# Substitutions in a minibinder against a Tamilnaduibacter salinus sulfotransferase family protein

Target, a sulfotransferase family protein from Tamilnaduibacter salinus: MPDEELEKYGFISAHIGYDLAKSLSDNVFTVLRNPFDRVVSLYYYWRSVEGDRGGPVIAKESRNFEEFLEVKKAPVIVDIFNAQTWQLAHGHEGYTRKKLRGAYTEDQLLQKAKENLEQLSVVGVQDNLGLFLQRINQKFGWNVNEILESNRNKERPKIDDVPVRTKRKIYDLVYLDLELYFFAQKLADY

Starting 90-residue minibinder: MKVDLNAKDDKGNQKKFKFKVKVKKDGKKYDVEAILYISKDGEFGFLHIQNPEISITKKIYEKLIEKLVEAVSKGKISKKEKYNEIDIDL

Predicted structure:
């Protein structure tokens, strides 16, 4: 089942954050992604798709992945900088993020995302999608056999092949998402 | 520092060390599995944390890298694929 179909039922995605998902359904669920894999995948996906504006243009105009990671404007910064933490705390919108940044310390933002994640009906993680599918099928009476991820790209380097300096630059953009991911792994094991 | 985008693990251009870390915090010990990557020139470190029993804040992450790089620098750490065991106080 594509992510777009799941979003109709309260699935938190790149397009649907916590606040909107709760407005759509009493049963909210999500799959968190490893933040390093997510950022690498986004860059190579954007370079692979056609587009004359936004992320695809910015990714193709960047000389390399490291230069892309230094872009400080939307849509790039919104989709990369602790983006899963923002999605779980509130939602995707860049304007909302600007408005809320002054209202939260980083610790408060992460705590909000963790509290919201604990309230979800089902939480999955990328590294155990099978357990996630089992739980949504059991909870909702569905027979979903797989979730398709549309961002696989064979040009994408494996983590071992990403330079250490570049890995470090990714960490500096996703450190809250990494904490959230470990928290989600523990939730998903139950 | 110049970084090779096609750099590989300790078979090529980067050093890679596996750790089972016992982290002591508030009088309790917690298990953290991690893989430390060190750039060829030793200038940059990255820690790939796996299955941590505690929350790994940015401050803790930086302290863990510092301590593990120090351990590698002292030459007590095996480069083989088996895990190196180390205790770290936070």
């Amino acid at each position: 089942m594509p992510d777009e179909e799941l979003e109709k039922y309260g699935f938190i995605s790149a397009h649907i954050g916590y606040d909107l998902a709760k407005s759509l359904s009493d049963n909210v669920f999500t799959v968190l992604r490893n933040p390093f894999d997510r950022v690498v995948s986004l860059y190579y996906y954007w370079r692979s798709v056609e587009g004359d504006r936004g992320g695809p243009v910015i990714a193709k105009e960047s000389r390399n992945f490291e230069e892309f990671l230094e872009v400080k404007k939307a849509p790039v910064i919104v989709d990369i900088f602790n983006a899963q933490t923002w999605q779980l705390a509130h939602g995707h919108e860049g304007y909302t993020r600007k408005k809320l940044r002054g209202a939260y310390t980083e610790d408060q933002l992460l705590q909000k995302a963790k509290e919201n994640l604990e309230q979800l009906s089902v939480v999955g993680v990328q590294d155990n999608l099978g357990l996630f599918l089992q739980r949504i099928n059991q909870k909702f009476g569905w027979n979903v056999n797989e979730i398709l991820e549309s961002n696989r790209n064979k040009e994408r380097p494996k983590i071992d092949d990403v330079p250490v300096r570049t890995k470090r630059k990714i960490y500096d953009l996703v450190y809250l998402d990494l904490e959230l991911y470990f928290f989600a792994q523990k939730l998903a094991d139950y | 520092m110049k970084v090779d985008l096609n750099a590989k693990d300790d078979k090529g251009n980067q050093k890679k060390f596996k750790f089972k870390v016992k982290v002591k915090k508030d009088g309790k010990k917690y298990d953290v599995e991690a893989i430390l990557y060190i750039s060829k020139d030793g200038e940059f470190g990255f820690l790939h944390i796996q299955n941590p029993e505690i929350s790994i804040t940015k401050k803790i992450y930086e302290k863990l890298i510092e301590k593990l790089v120090e351990a590698v620098s002292k030459g007590k750490i095996s480069k083989k694929e088996k895990y190196n065991e180390i205790d770290i106080d936070l």

The site is largely helical. It combines exposed target aromatics (Phe36, Tyr171, Tyr175, Phe182) with charged side chains (Asp160, Arg165, Lys167, Arg168, Glu179), which the binder meets with strands, loops and its first helix. All structures here are computed, so every effect on binding is a prediction, not a measurement. Each mutant is made from and compared with the running best, initially the starting design.

## 1. Y61F

Binder Tyr61, in the first helix, rests against target Tyr171. The substitution is predicted to be damaging and is dropped. No reliable pose emerges, but since only the hydroxyl is removed, its polarity may matter here.

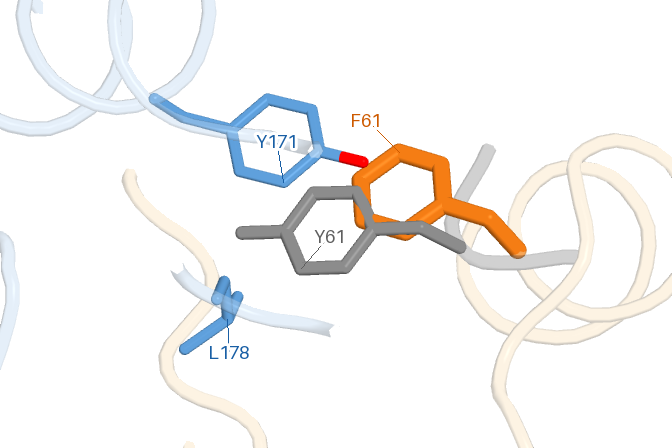
Y61F overlaid on the earlier pose, with the old side chain gray, the new one orange, and target Tyr171 and Leu178 blue. Throughout, dashed lines are the polar contacts of just the one model drawn; some don't hold up in repeat predictions, and the text doesn't count them.

## 2. F44Y/F46L

Binder loop residue Phe44 lies against target Arg165, and binder Phe46, in the third strand, contacts target Phe36 and Lys167. Predicted affinity decreases, so the starting design stays. The mutant's placement is uncertain; either the added hydroxyl at 44 or the missing ring at 46 could be responsible.

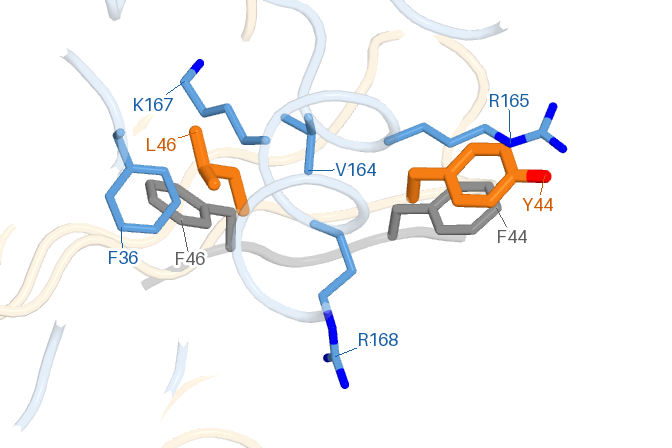
F44Y/F46L overlaid on the earlier pose, with target Phe36, Arg165 and Lys167.

## 3. Q14F/S55T

In the binder's loops, Gln14 touches target Val164 and Ser55 hydrogen-bonds to target Glu179. The pair is expected to hurt greatly and is discarded. With no dependable pose, one can only suggest that phenylalanine suits the charged surroundings poorly or that threonine crowds its loop.

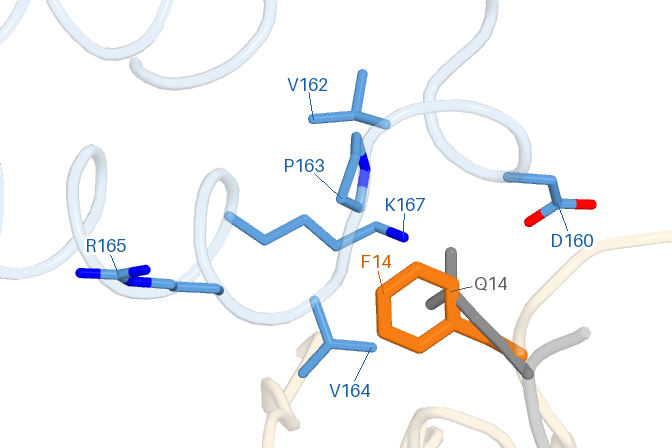
Q14F overlaid on the earlier pose, with target Asp160, Val164 and Lys167.

## 4. S55T/T57D

Binder loop residues Ser55 and Thr57 both meet target Glu179, by hydrogen bonding and packing respectively. This mutant is predicted to bind more weakly and is not kept. Its contacts are unresolved, though aspartate could plausibly repel the target glutamate.

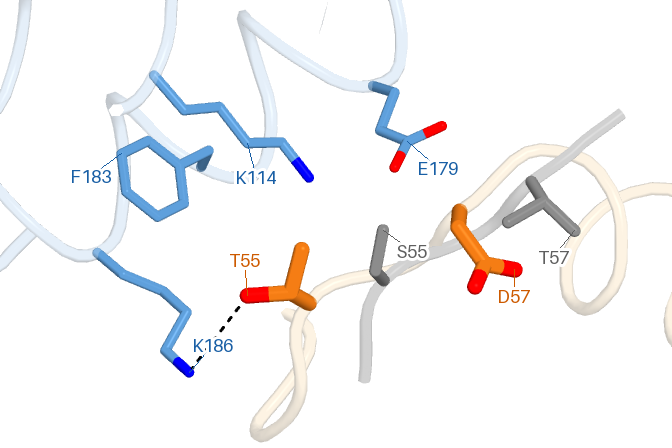
S55T/T57D with target Lys114, Glu179, Phe183 and Lys186.

## 5. E53W/E62R

Binder loop residue Glu53 grazes target Lys186. In the first helix, binder Glu62 forms a salt bridge with target Arg168 but sits near the like-charged target Asp172. The substitutions are predicted to destabilize the complex severely and are dropped. No trustworthy pose results. Arginine may trade one repulsion for another, while tryptophan adds bulk at the interface edge.

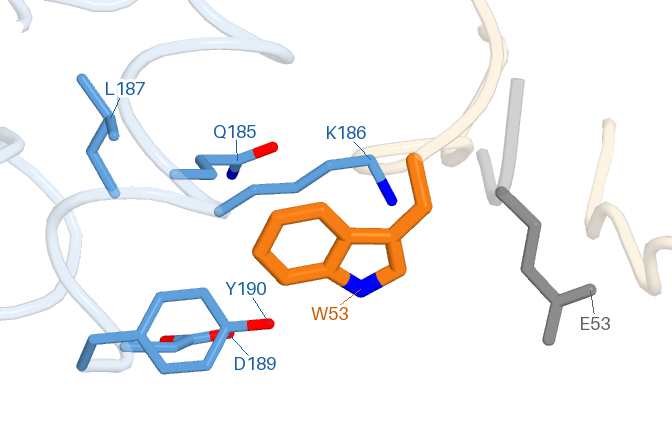
E53W overlaid on the earlier pose, with target Gln185, Lys186 and Tyr190.

## 6. K8R/Q14M

Binder loop residue Lys8 has no consistent target partner, while binder Gln14 touches target Val164. Predicted affinity decreases sharply, leaving the starting design in place. The geometry is unclear. Both nonpolar replacements of Gln14 accompany large losses, hinting that its amide matters, although neither is tested alone.

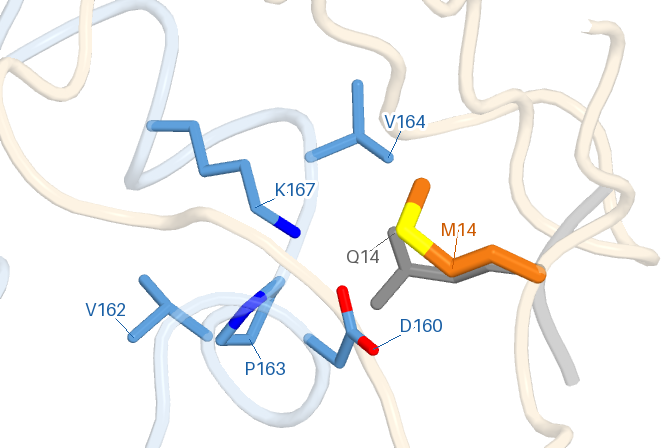
Q14M overlaid on the earlier pose, with target Asp160, Val164 and Lys167.

## 7. F46Y/K58R

Binder Phe46 contacts target Phe36 and Lys167, and binder Lys58, in the first helix, leans on target Tyr175. This mutant is predicted to bind much more tightly and becomes the running best.

The pose shifts. Binder Tyr46 keeps the old partners and adds target Tyr171. Binder Arg58 forms salt bridges with target Glu106, Asp107 and Glu179, lies against target Tyr175 and Leu176, and makes a backbone hydrogen bond with Glu179. Binder Glu62 loses its salt bridge to target Arg168. Arginine's broad guanidinium group probably suits this acidic cluster, but its contribution cannot be separated from the tyrosine's.

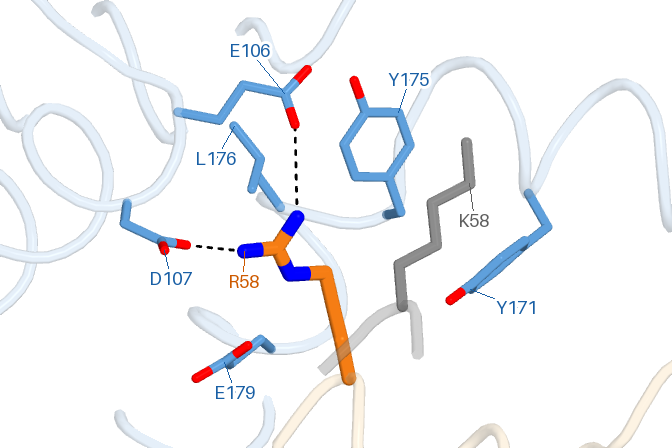
K58R with target Glu106, Asp107, Tyr175 and Glu179.

## 8. V3Y/Q50L

Neither Val3, in the binder's N-terminal loop, nor Gln50, in its third strand, holds a lasting target contact. The combination is predicted to be highly damaging, so mutant 7 remains the running best. The binder cannot be placed reliably, and the earlier contacts do not explain the loss.

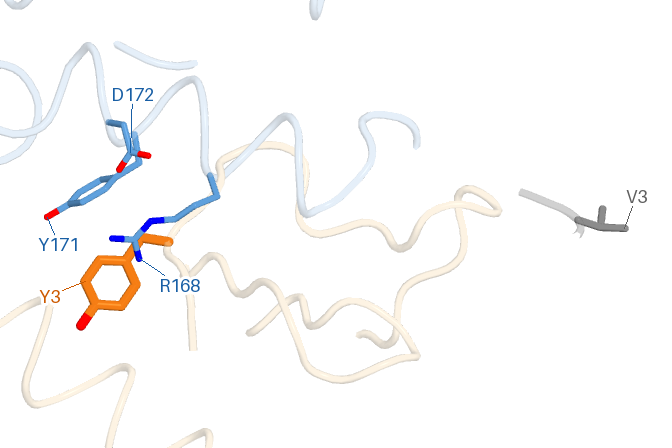
V3Y overlaid on the earlier pose, with target Arg168, Tyr171 and Asp172.

## 9. V3Y/L5F

Binder Val3 and Leu5 share the N-terminal loop, and neither engages the target consistently. Together the substitutions are predicted to stabilize the complex, and both are carried forward.

Binder Tyr3 hydrogen-bonds to the backbone of target Arg156 and rests on target Arg156, Pro157 and Asp161. Binder Phe5 settles among target Phe65, Glu66, Pro157, Val162 and Pro163. Binder Ala7 now touches target Pro163, while binder Gln14 loses a hydrogen bond to the backbone of target Val164. The rings likely anchor the loop on a proline-rich, partly hydrophobic patch. Because V3Y also appears in mutant 8, it evidently does not guarantee a gain.

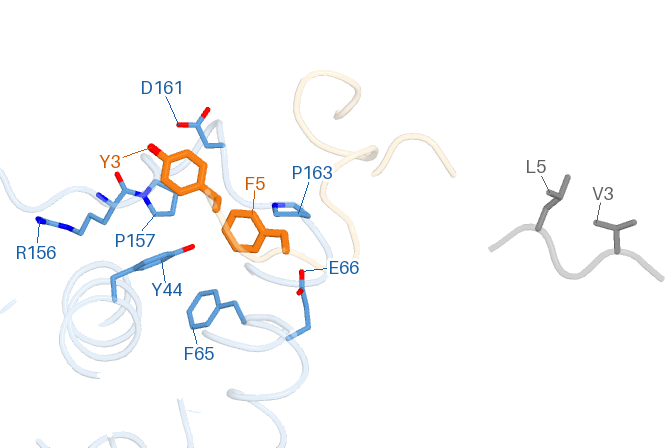
V3Y/L5F with target Phe65, Arg156, Pro157 and Pro163, the old binder overlaid on the new pose.

## 10. Y46F/T57V

Binder Tyr46 contacts target Phe36, Lys167 and Tyr171, and binder Thr57 lies against target Glu179. Losing both hydroxyls is expected to hurt substantially, and mutant 9 stays. The binder adopts a different pose, in which its Phe46 retains only target Phe36 and its Val57 merely brushes target Tyr171 and Glu179. One or both hydroxyls may help set the binding orientation.

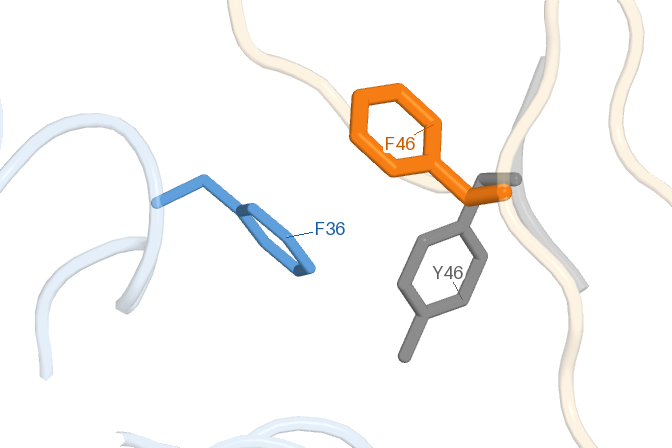
Y46F with target Phe36, the old binder overlaid on the new pose.

## 11. F5Q/F44Y

Binder Phe5 occupies the patch around target Phe65 and Pro163, while binder Phe44 rests on target Arg165. The mutant is predicted to bind far more weakly and is rejected. No convincing pose is found. Glutamine would probably cover the nonpolar patch poorly, though F44Y, also present in mutant 2, may contribute.

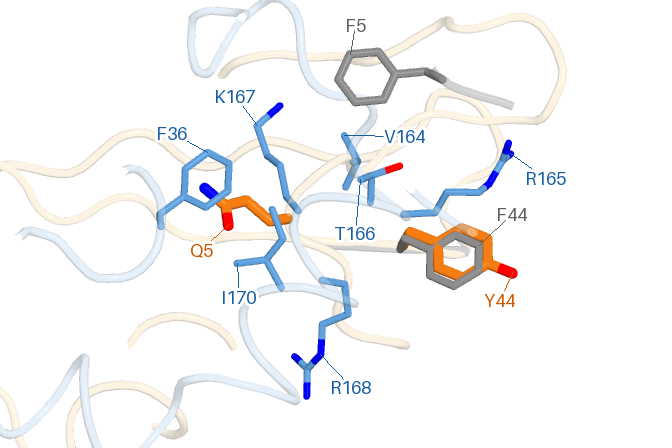
F5Q/F44Y overlaid on the earlier pose, with target Phe36, Arg165 and Thr166.

## 12. I56Q/T57W

Binder loop residue Ile56 contacts target Phe182, and the neighboring Thr57 meets target Glu179. Predicted affinity decreases steeply, so neither substitution is kept. The new contacts are unknown, but glutamine may weaken hydrophobic packing and tryptophan may be too large for threonine's space.

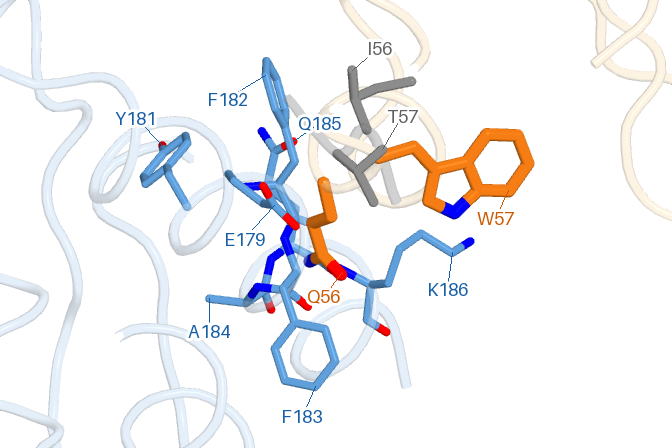
I56Q/T57W overlaid on the earlier pose, with target Glu179, Phe182 and Phe183.

## 13. F5Y/Y37F

Binder Phe5 sits in the patch around target Phe65. Binder Tyr37, in the second strand, lies against target Ile159 and Lys167 and hydrogen-bonds to target Asp160. The exchange is predicted to destabilize the complex strongly and is discarded.

Binder Tyr5 has no persistent contact, and binder Phe37 touches target Asp160 without the hydrogen bond. Binder Phe44, His48 and Pro52 lose target Arg165, Ile159 and Phe182 respectively, although binder Tyr61 gains Phe182. A hydroxyl may be costly to bury at 5 yet useful at 37; the effects are not separated.

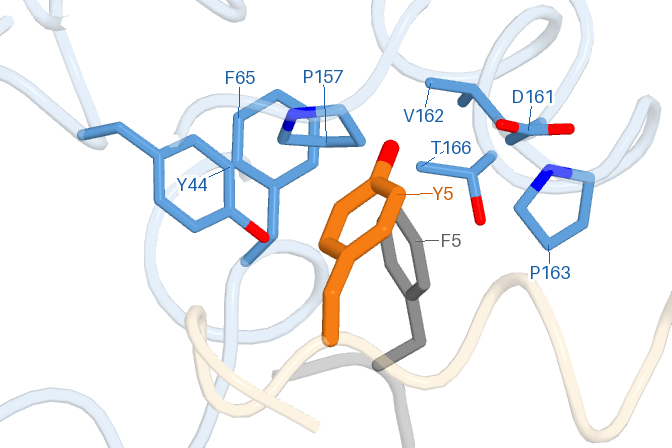
F5Y with target Phe65, Pro157, Val162 and Pro163.

## 14. A7S

Binder loop residue Ala7 touches target Pro163. The substitution is predicted to be advantageous, making this mutant the running best. Binder Ser7 has no regular target partner. Binder Asp41 loses a salt bridge to target Arg165, and binder Arg58 loses its salt bridge to target Glu179 and its contact with target Leu176. These changes do not explain the gain.

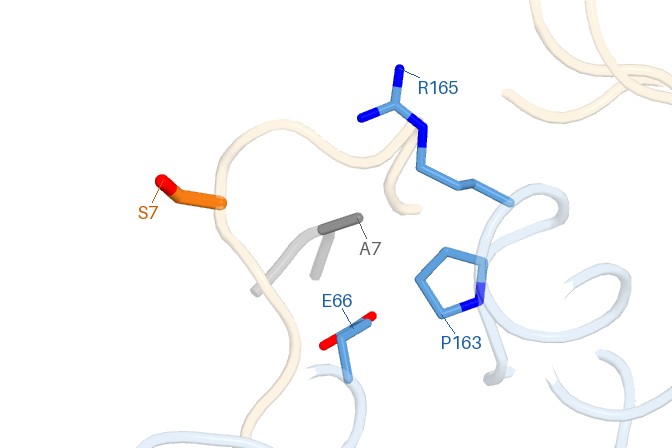
A7S with target Glu66, Pro163 and Arg165.

## 15. I56P

Binder Ile56 rests against target Phe182. Proline here is expected to hurt considerably, so mutant 14 stays. Binder Pro56 still reaches Phe182, but binder Tyr46 loses target Tyr171. Proline's constrained backbone may reshape the loop and disturb packing farther away.

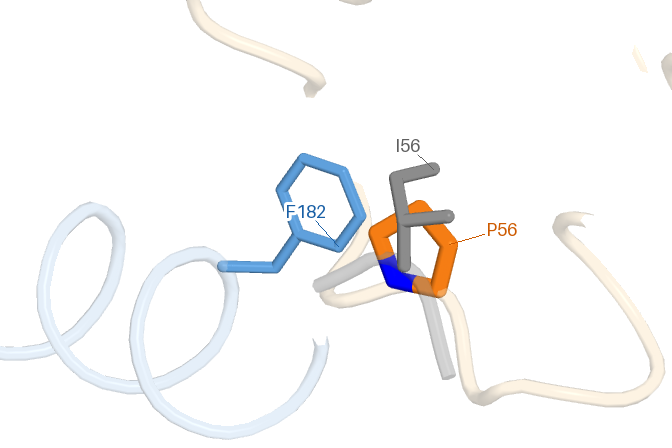
I56P with target Phe182.

## 16. I56V/Y61P

Binder Ile56 contacts target Phe182, and binder Tyr61 lies against target Tyr171 and Leu178. The pair is predicted to be severely damaging and is dropped. No credible pose is obtained. Proline removes an aromatic side chain and probably distorts the first helix, while the shorter valine may pack less well.

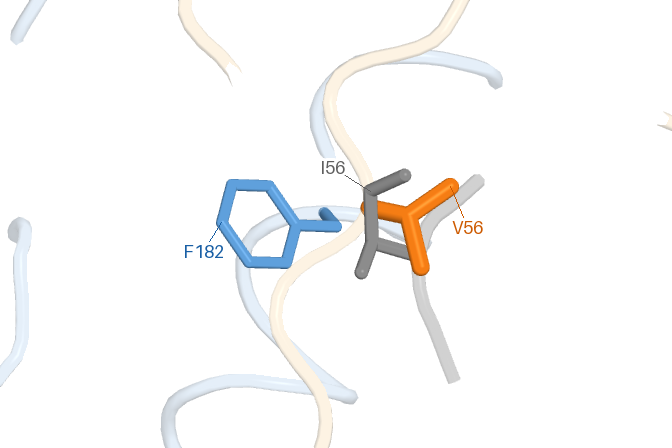
I56V overlaid on the earlier pose, with target Phe182.

## The final design and what the target favors

The overall best is mutant 14, carrying V3Y/L5F/A7S/F46Y/K58R. It is predicted to bind much more tightly than the starting design, and its interface is modeled with confidence.

Final sequence: MKYDFNSKDDKGNQKKFKFKVKVKKDGKKYDVEAILYISKDGEFGYLHIQNPEISITRKIYEKLIEKLVEAVSKGKISKKEKYNEIDIDL

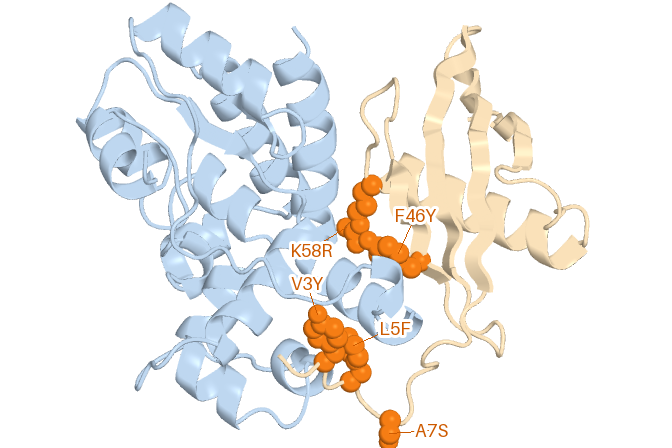
The whole final complex, with the target pale blue, the binder pale orange and side chains that differ from the start as orange spheres.

The predictions favor aromatic side chains in the binder's N-terminal loop: tyrosine at 3 against target Tyr44, Arg156 and Pro157, together with phenylalanine at 5 among target Phe65, Val162 and Pro163. They also favor tyrosine at 46, spanning target Phe36, Lys167 and Tyr171, together with arginine at 58, reaching target Glu106, Tyr175 and Glu179. Serine is preferred to alanine at 7, for no evident contact reason.

Around target Asp160, the models support keeping polar partners: binder Gln14 and Tyr37 for hydrogen bonds and binder Lys16 for a salt bridge. They likewise support retaining binder Phe44 on target Arg165, hydrophobic Ile56 on target Phe182, small polar Thr57 by target Glu179, and Tyr61 on target Tyr171 and Leu178.

The clearest things to avoid in the binder are proline at 56 and phenylalanine at 61, each predicted to hurt alone. Paired substitutions also argue, less directly, against polar groups at 5, nonpolar residues at 14, removing the hydroxyl at 37 or 46, adding one at 44, acidic, nonpolar or bulky residues at 57, proline at 61, and charge reversal at 62.